# Side-chain swaps in a minibinder against a bacterial methyltransferase

The site on this bacterial S-adenosyl-L-methionine methyltransferase mixes hydrophobic and charged chemistry. Leucine and isoleucine side chains share a helical surface with arginines and aspartates, so a binder has to cover the former while leaving the latter paired or solvated. All structures and binding outcomes described here were computed, and none came from an experiment.

Target sequence: MTRLDSAIRRLTAQRDLLDWASRLVAPTGFVLELGLGNGRTYDHLRNRLPGREIYVFERRPAAHPSCMPPDGYLLVGDMFETLPSFISAKGAHRCSLVHADIGTGDEALNREVALRLSPLLDGLLQPGGLLLADRAFALPHCADITAETGIPEGRYYVYRRTDEAGSPRVSDEEPASRLSL

Starting binder, 92 residues: MEEYEGLTLGEFLDKFLEEFKKLSTSQQREVLRRILESFGVSPEEVEELLDMLGSPVLFYEELKEEMLAAEGESEEDKEQFYRVYMQVKRES

Here is the predicted structure of the unmutated complex.
Amino acid sequence: MTRLDSAIRRLTAQRDLLDWASRLVAPTGFVLELGLGNGRTYDHLRNRLPGREIYVFERRPAAHPSCMPPDGYLLVGDMFETLPSFISAKGAHRCSLVHADIGTGDEALNREVALRLSPLLDGLLQPGGLLLADRAFALPHCADITAETGIPEGRYYVYRRTDEAGSPRVSDEEPASRLSL
Amino acid sequence: MEEYEGLTLGEFLDKFLEEFKKLSTSQQREVLRRILESFGVSPEEVEELLDMLGSPVLFYEELKEEMLAAEGESEEDKEQFYRVYMQVKRES
Repeated sequence: MTRLDSAIRRLTAQRDLLDWASRLVAPTGFVLELGLGNGRTYDHLRNRLPGREIYVFERRPAAHPSCMPPDGYLLVGDMFETLPSFISAKGAHRCSLVHADIGTGDEALNREVALRLSPLLDGLLQPGGLLLADRAFALPHCADITAETGIPEGRYYVYRRTDEAGSPRVSDEEPASRLSL
Repeated sequence: MEEYEGLTLGEFLDKFLEEFKKLSTSQQREVLRRILESFGVSPEEVEELLDMLGSPVLFYEELKEEMLAAEGESEEDKEQFYRVYMQVKRES
């Protein structure tokens, strides 16, 4: 397999995943893009979700000018600071779709980031909300639904929040044995 | 693009981009279309992929980054890029 073939397969899977999610995202709730890059996936999402508010989180914005989010929708900074601020300002469990493209070439760092980010993702997702990710997360209130997407295994991870987060009838505990990774 | 032998993949892709930018937008799109189709991407999928970004140059830059991050052989890729570029240029 050539490098070109591998690249095409990854780009195709990413496009298919975003399209799949766009057809299923709840009509209400916020849409978040964690990581901007050159703006490609953000631009695709906004085209698939016209009129939808999409908040982008990026420490060092470097997207092409045509792919930059509008003022007020780009949150510049360390997401371990900007995501808690977003939750404080907008409320917990308000996001219908989160797309996380956060991986680097440093897998040890990626694992540490994923562990630290998991509780923030838990605070963001509304009931039935979707997380699309370039890596696995520890999300005890979500089901891994990657197989439902038709995307080849091992490229992306997809989670759906299954509980009634913020409900007055939330159970007082979750069995540790059912939630182990 | 006549002297691509001995270049690393990164060096080749950067040099190719310089020549690619000199093509018209329709020529740029045709080069990318032929490259993608050569790997069995259907014509419909090709158009969808090319439409994800607003320009062929932006798509090329993303493809370059993905190729540099990927594992695998690259000499056949360089030959294919060069061949497609020359075909499209001669036809215009």

The binder lay across the target's first helix, from Arg3 to Arg15, and reached a second patch around Arg40. Each mutant was made from, and compared with, the baseline, meaning the best design up to that point.

## F59V

Binder Phe59, in helix 4, rested against target Leu11. With valine there, predicted affinity fell, and the swap was dropped. The mutant could not be placed confidently; valine was probably too short to cover the leucine.

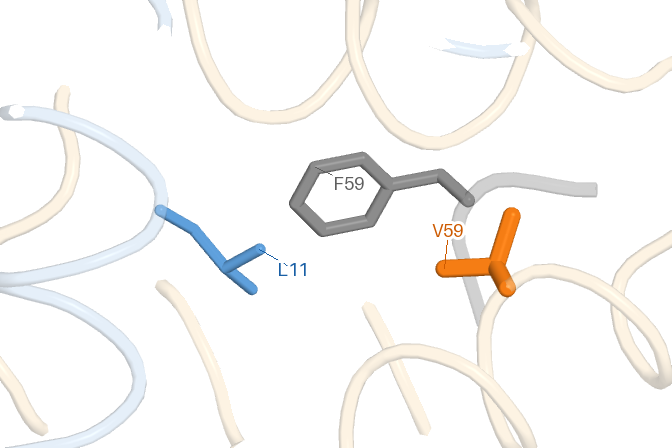
F59V beside target Leu11, with the old side chain gray, the new one orange and target residues blue. These views use one predicted model apiece and draw its polar contacts as dashes; the description keeps to bonds found in a majority of the models.

## L63Q

One turn further along, binder Leu63 touched target Leu4. The glutamine mutant was far less likely to bind, by the model, so leucine stayed. No reliable pose emerged, but burying a polar amide against a hydrocarbon would plausibly be costly.

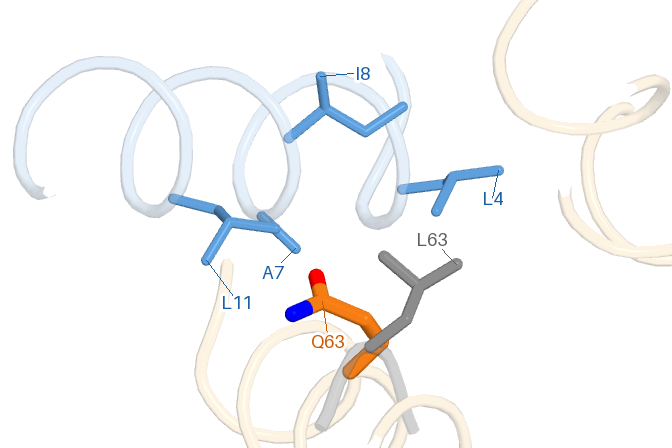
L63Q with target Leu4, Ala7, Ile8 and Leu11.

## D77E

Binder Asp77, in helix 5, contacted target Thr2 and Leu4 and hydrogen-bonded to Thr2 and the backbone of Arg3 and Leu4. Glutamate was predicted to diminish binding and was not kept. Its placement was uncertain; the extra methylene may have pushed the carboxylate out of register.

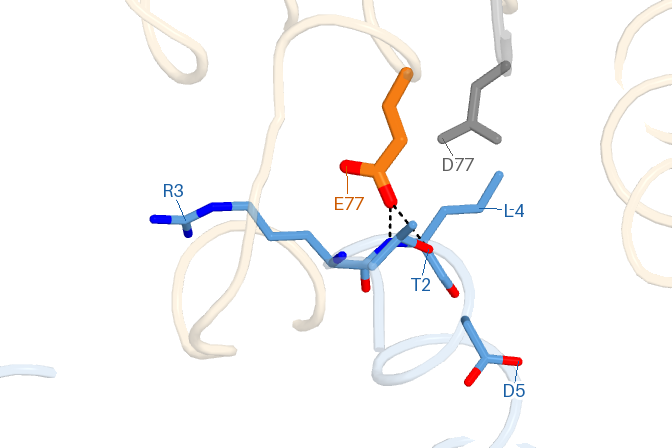
D77E with target Thr2, Arg3, Leu4 and Asp5.

## E48Q

In helix 3, binder Glu48 formed a salt bridge with target Arg15. Glutamine left predicted affinity about the same, and the baseline stood. The amide hydrogen-bonded to Arg15, suggesting that a neutral partner sufficed.

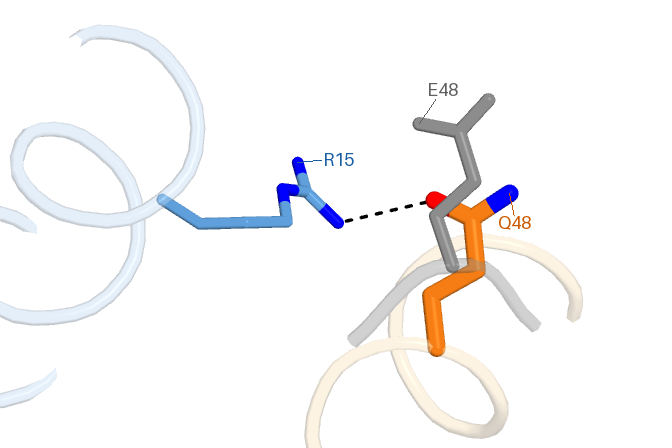
E48Q beside target Arg15.

## M67L

Binder Met67, late in helix 4, lay against target Arg3 and Leu4. Predicted affinity fell sharply with leucine, and methionine was retained. The model gave no dependable arrangement. Branched leucine may not have fitted a space that suited the slender, flexible methionine.

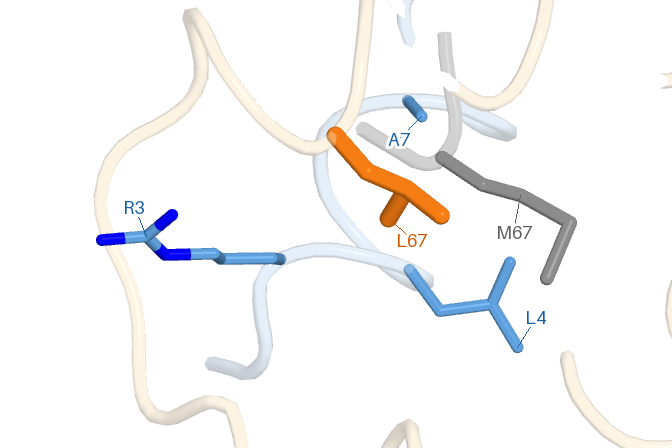
M67L with target Arg3, Leu4 and Ala7.

## F81R

Binder Phe81, in helix 5, also met target Leu4. Arginine made the design much less likely to bind, by the model, and was discarded. Although no trustworthy pose resulted, a charge presumably disrupted the hydrophobic cluster around that leucine.

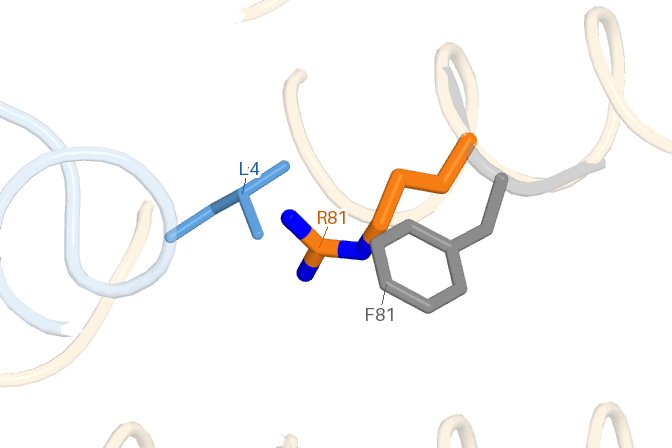
F81R laid onto the earlier design's pose, beside target Leu4.

## V41L and E73H

Two binder loop residues changed together: Val41, which grazed target Ile8, and Glu73, which shared a backbone-to-backbone hydrogen bond with target Arg3. Predicted affinity hardly moved, and neither swap was adopted. Leu41 only brushed target Ile8 and Thr12, while His73 kept the backbone bond, so neither side chain appeared to contribute much.

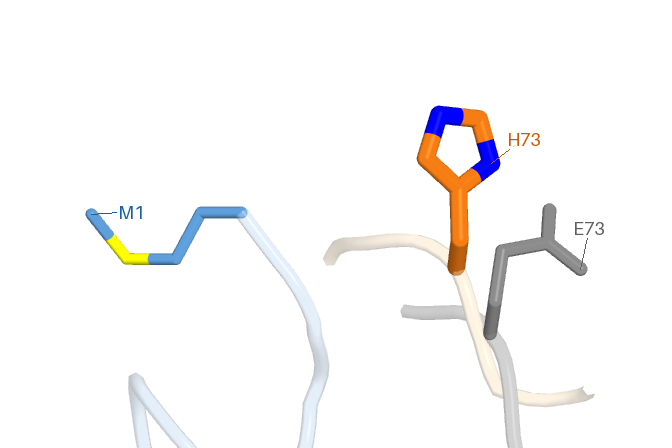
E73H near target Met1.

## D77N

Asparagine replaced binder Asp77, the hydrogen-bond partner of target Thr2, Arg3 and Leu4. The swap was predicted to diminish binding severely, and aspartate remained. The complex was not modelled with confidence. Taken with D77E, this suggested that both charge and length mattered, as expected for a carboxylate capping the free backbone NH groups at the start of a helix.

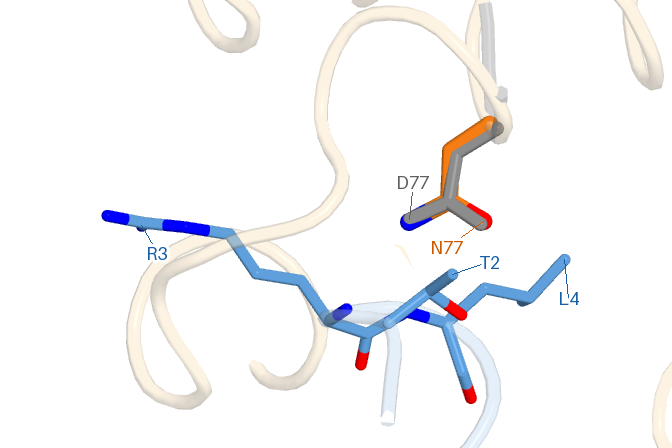
D77N laid onto the earlier design's pose, with target Thr2, Arg3 and Leu4.

## E48S

Binder Glu48, paired with target Arg15, was next shortened to serine. By the model, this mutant was about as likely to bind as the baseline, which was retained. Serine also hydrogen-bonded to Arg15, again implying that the salt bridge was dispensable.

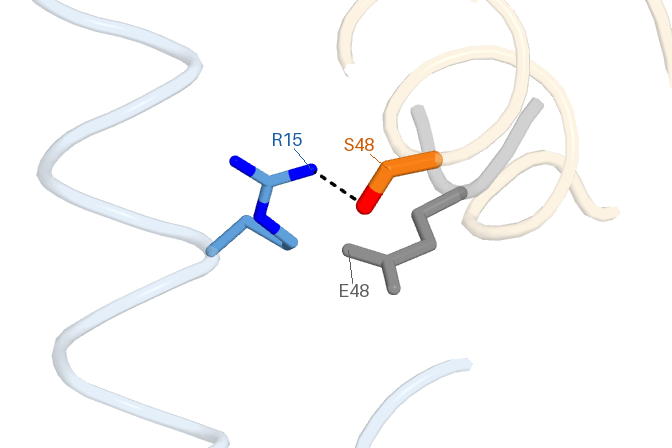
E48S beside target Arg15.

## G72Y

Binder Gly72, in the loop after helix 4, bonded to target Arg3 through its backbone. Tyrosine brought a steep fall in predicted affinity and was set aside. Its contacts could not be assigned. The loop may have needed glycine's small size or its unusual backbone freedom.

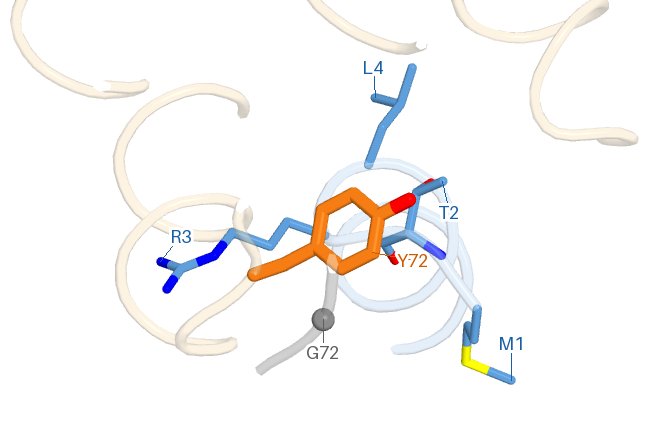
G72Y laid onto the earlier design's pose, with target Met1 through Leu4.

## E66N and E73W

Binder Glu66, in helix 4, touched target Ala7, Arg10 and Leu11 and formed a salt bridge with Arg10, while binder Glu73 held the backbone of target Arg3. The double mutant was far less likely to bind, by the model, and was dropped. No convincing pose was found. Loss of the salt bridge was a plausible cause, but the bulky tryptophan could not be excluded.

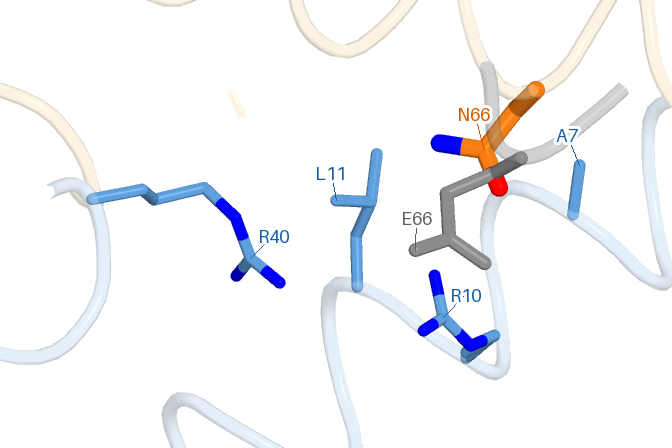
E66N with target Ala7, Arg10, Leu11 and Arg40.

## E62S

Binder Glu62, in helix 4, contacted target Leu11, hydrogen-bonded to Asn38 and formed a salt bridge with Arg40. Predicted affinity rose with serine, and this mutant became the baseline. Ser62 hydrogen-bonded to target Asn38 and Arg40 and still sat against the arginine. A short side chain may have supplied polar contacts with less crowding.

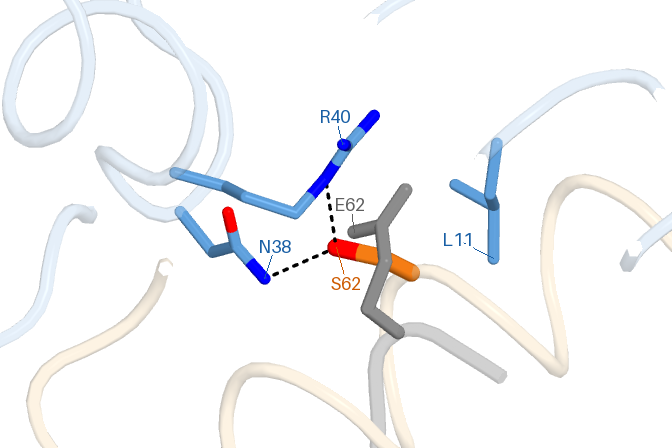
E62S with target Leu11, Asn38 and Arg40.

## F39R

In helix 2, binder Phe39 covered target Leu4, Asp5 and Ile8. Arginine was predicted to boost binding and was carried forward. It kept the Leu4 and Ile8 contacts, adding a salt bridge to target Asp5 and a hydrogen bond to Thr2. Its aliphatic stem and charged tip apparently suited this border between hydrophobic and acidic surface.

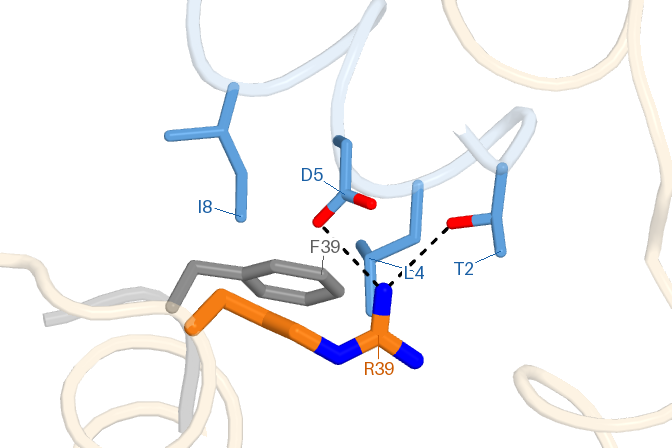
F39R with target Thr2, Leu4, Asp5 and Ile8.

## E48K and L53S

Binder Glu48 was paired with target Arg15, and binder Leu53, in a loop, touched target Arg40 and Asp43. Predicted affinity rose markedly, and both swaps entered the baseline.

Lys48 lay along target Arg15 and bonded to it through the binder backbone, while Ser53 touched only Arg40. Binder Phe59 gained contact with that arginine, and binder Ser62 lost its hydrogen bond to it. Removing leucine from a charged patch may have helped, but neither swap was tested alone, and the contacts did not explain the size of the gain.

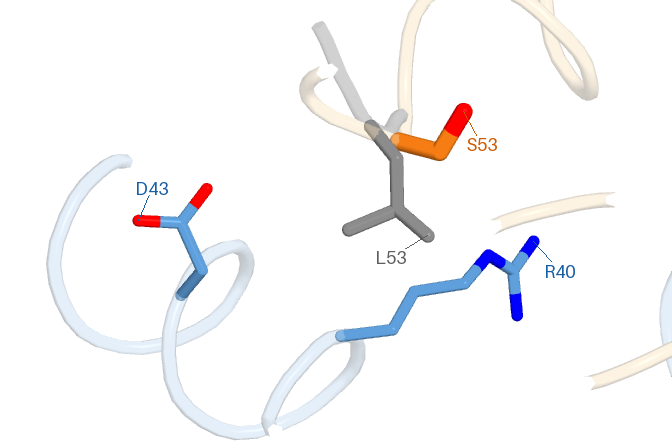
L53S with target Arg40 and Asp43.

## S62Y

Binder Ser62 now simply rested against target Arg40. The tyrosine mutant was less likely to bind, by the model, so serine stayed. Tyr62 contacted target Asn38 and Arg40, and binder Glu65 and Glu66 gained polar contacts there. However, binder Leu49 and Met52 lost contact with target Arg15 and Thr41, respectively, suggesting that the ring displaced helix 3.

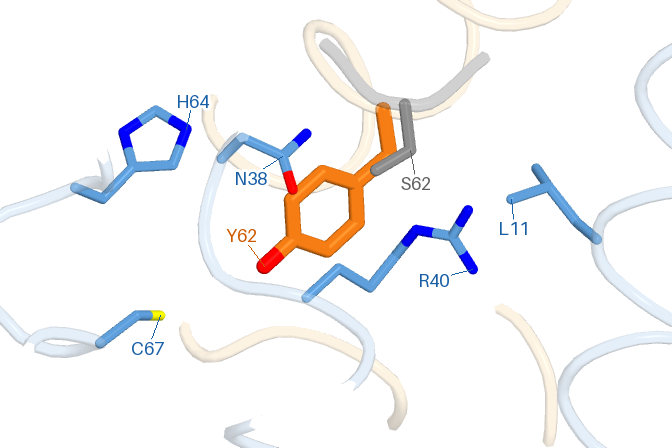
S62Y with target Leu11, Asn38, Arg40, His64 and Cys67.

## S62L and A70Q

Binder Ser62 touched target Arg40, and the binder's loop residue Ala70 met target Arg3 through packing and a backbone hydrogen bond. Together, these swaps were predicted to diminish binding greatly, and neither was kept. Leu62 additionally reached target Leu11, and Gln70 reached target Ser6 and Ala7, but binder helix 3 lost contacts with target Arg15, Thr41 and His44. The resemblance to S62Y pointed to bulk at position 62, although A70Q may have contributed.

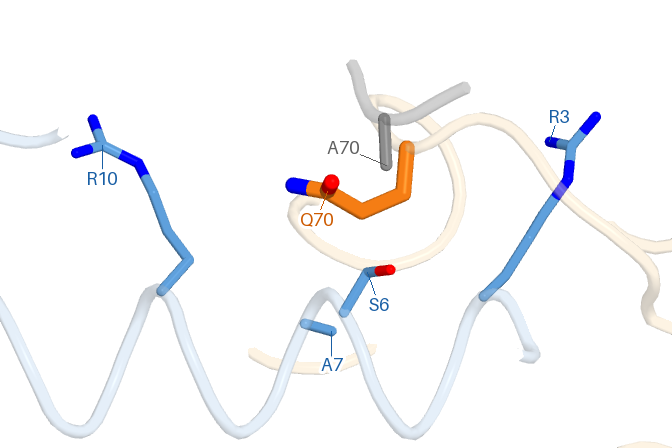
A70Q with target Arg3, Ser6, Ala7 and Arg10.

## L49Y

Binder Leu49, in helix 3, nestled against target Thr12 and Arg15. Predicted affinity fell with tyrosine, leaving the baseline unchanged. Tyr49 added contact with target Leu11 and hydrogen bonds to Thr12, and further bonds appeared elsewhere, while binder Met52 lost target Thr41. These changes, mostly gains, did not readily explain the fall.

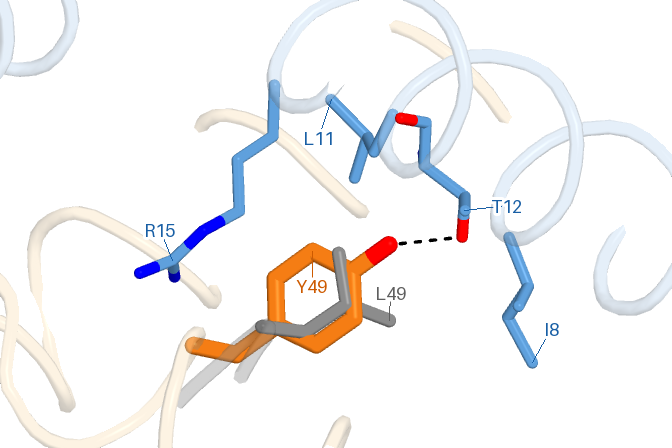
L49Y with target Ile8, Leu11, Thr12 and Arg15.

## R39K and R83K

Binder Arg39 touched target Leu4 and Ile8 and paired with Asp5, whereas binder Arg83, in helix 5, made no persistent contact. Predicted affinity was essentially unchanged, and both arginines remained. Lys39 preserved the packing and salt bridge and hydrogen-bonded to target Thr2. Binder Lys83 stayed unengaged, and binder Phe59 lost target Arg40. Either long cation seemed adequate at position 39.

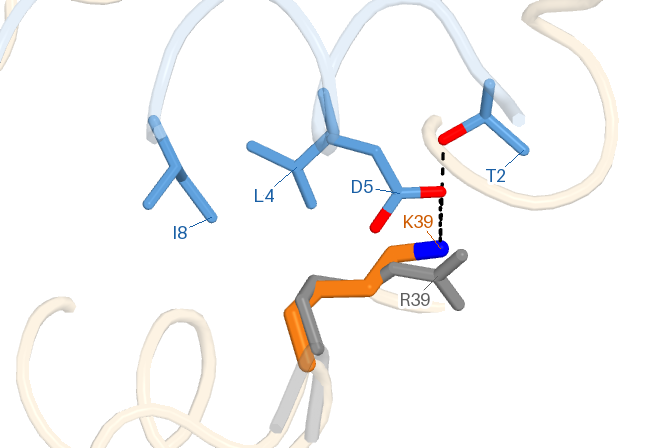
R39K with target Thr2, Leu4, Asp5 and Ile8.

## The design carrying F39R, E48K, L53S and E62S

The best design of the series had a confidently predicted interface and was far more likely to bind, by the model, than the starting binder.

Final sequence: MEEYEGLTLGEFLDKFLEEFKKLSTSQQREVLRRILESRGVSPEEVEKLLDMSGSPVLFYESLKEEMLAAEGESEEDKEQFYRVYMQVKRES

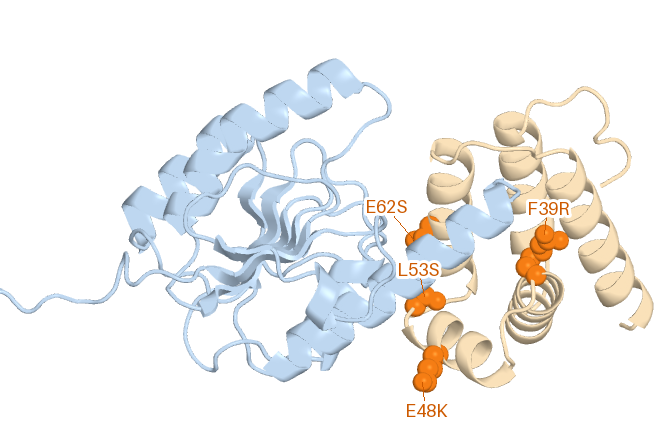
The whole final complex, with the target pale blue, the binder pale orange and side chains that differ from the start as orange spheres.

At the start of the target's first helix, the predictions favored a close hydrophobic fit around Leu4 and Leu11, supplied by binder Phe59, Leu63, Met67 and Phe81. They also favored aspartate at binder position 77 and glycine at 72, in the loop whose backbone held target Arg3. Support for binder Glu66, opposite target Arg10, came only from a double mutant.

Around this core, the predictions preferred a long cation at binder position 39, facing target Asp5, a small polar residue at 62, facing target Arg40, and leucine over tyrosine at 49. Binder position 48 tolerated several polar side chains, and Lys48 with Ser53 was favored as a pair. The changes to avoid, by the model, were shrinking, reshaping or adding polarity to the hydrophobic core, altering the length or charge of binder Asp77, and placing bulky side chains at binder positions 62 and 72.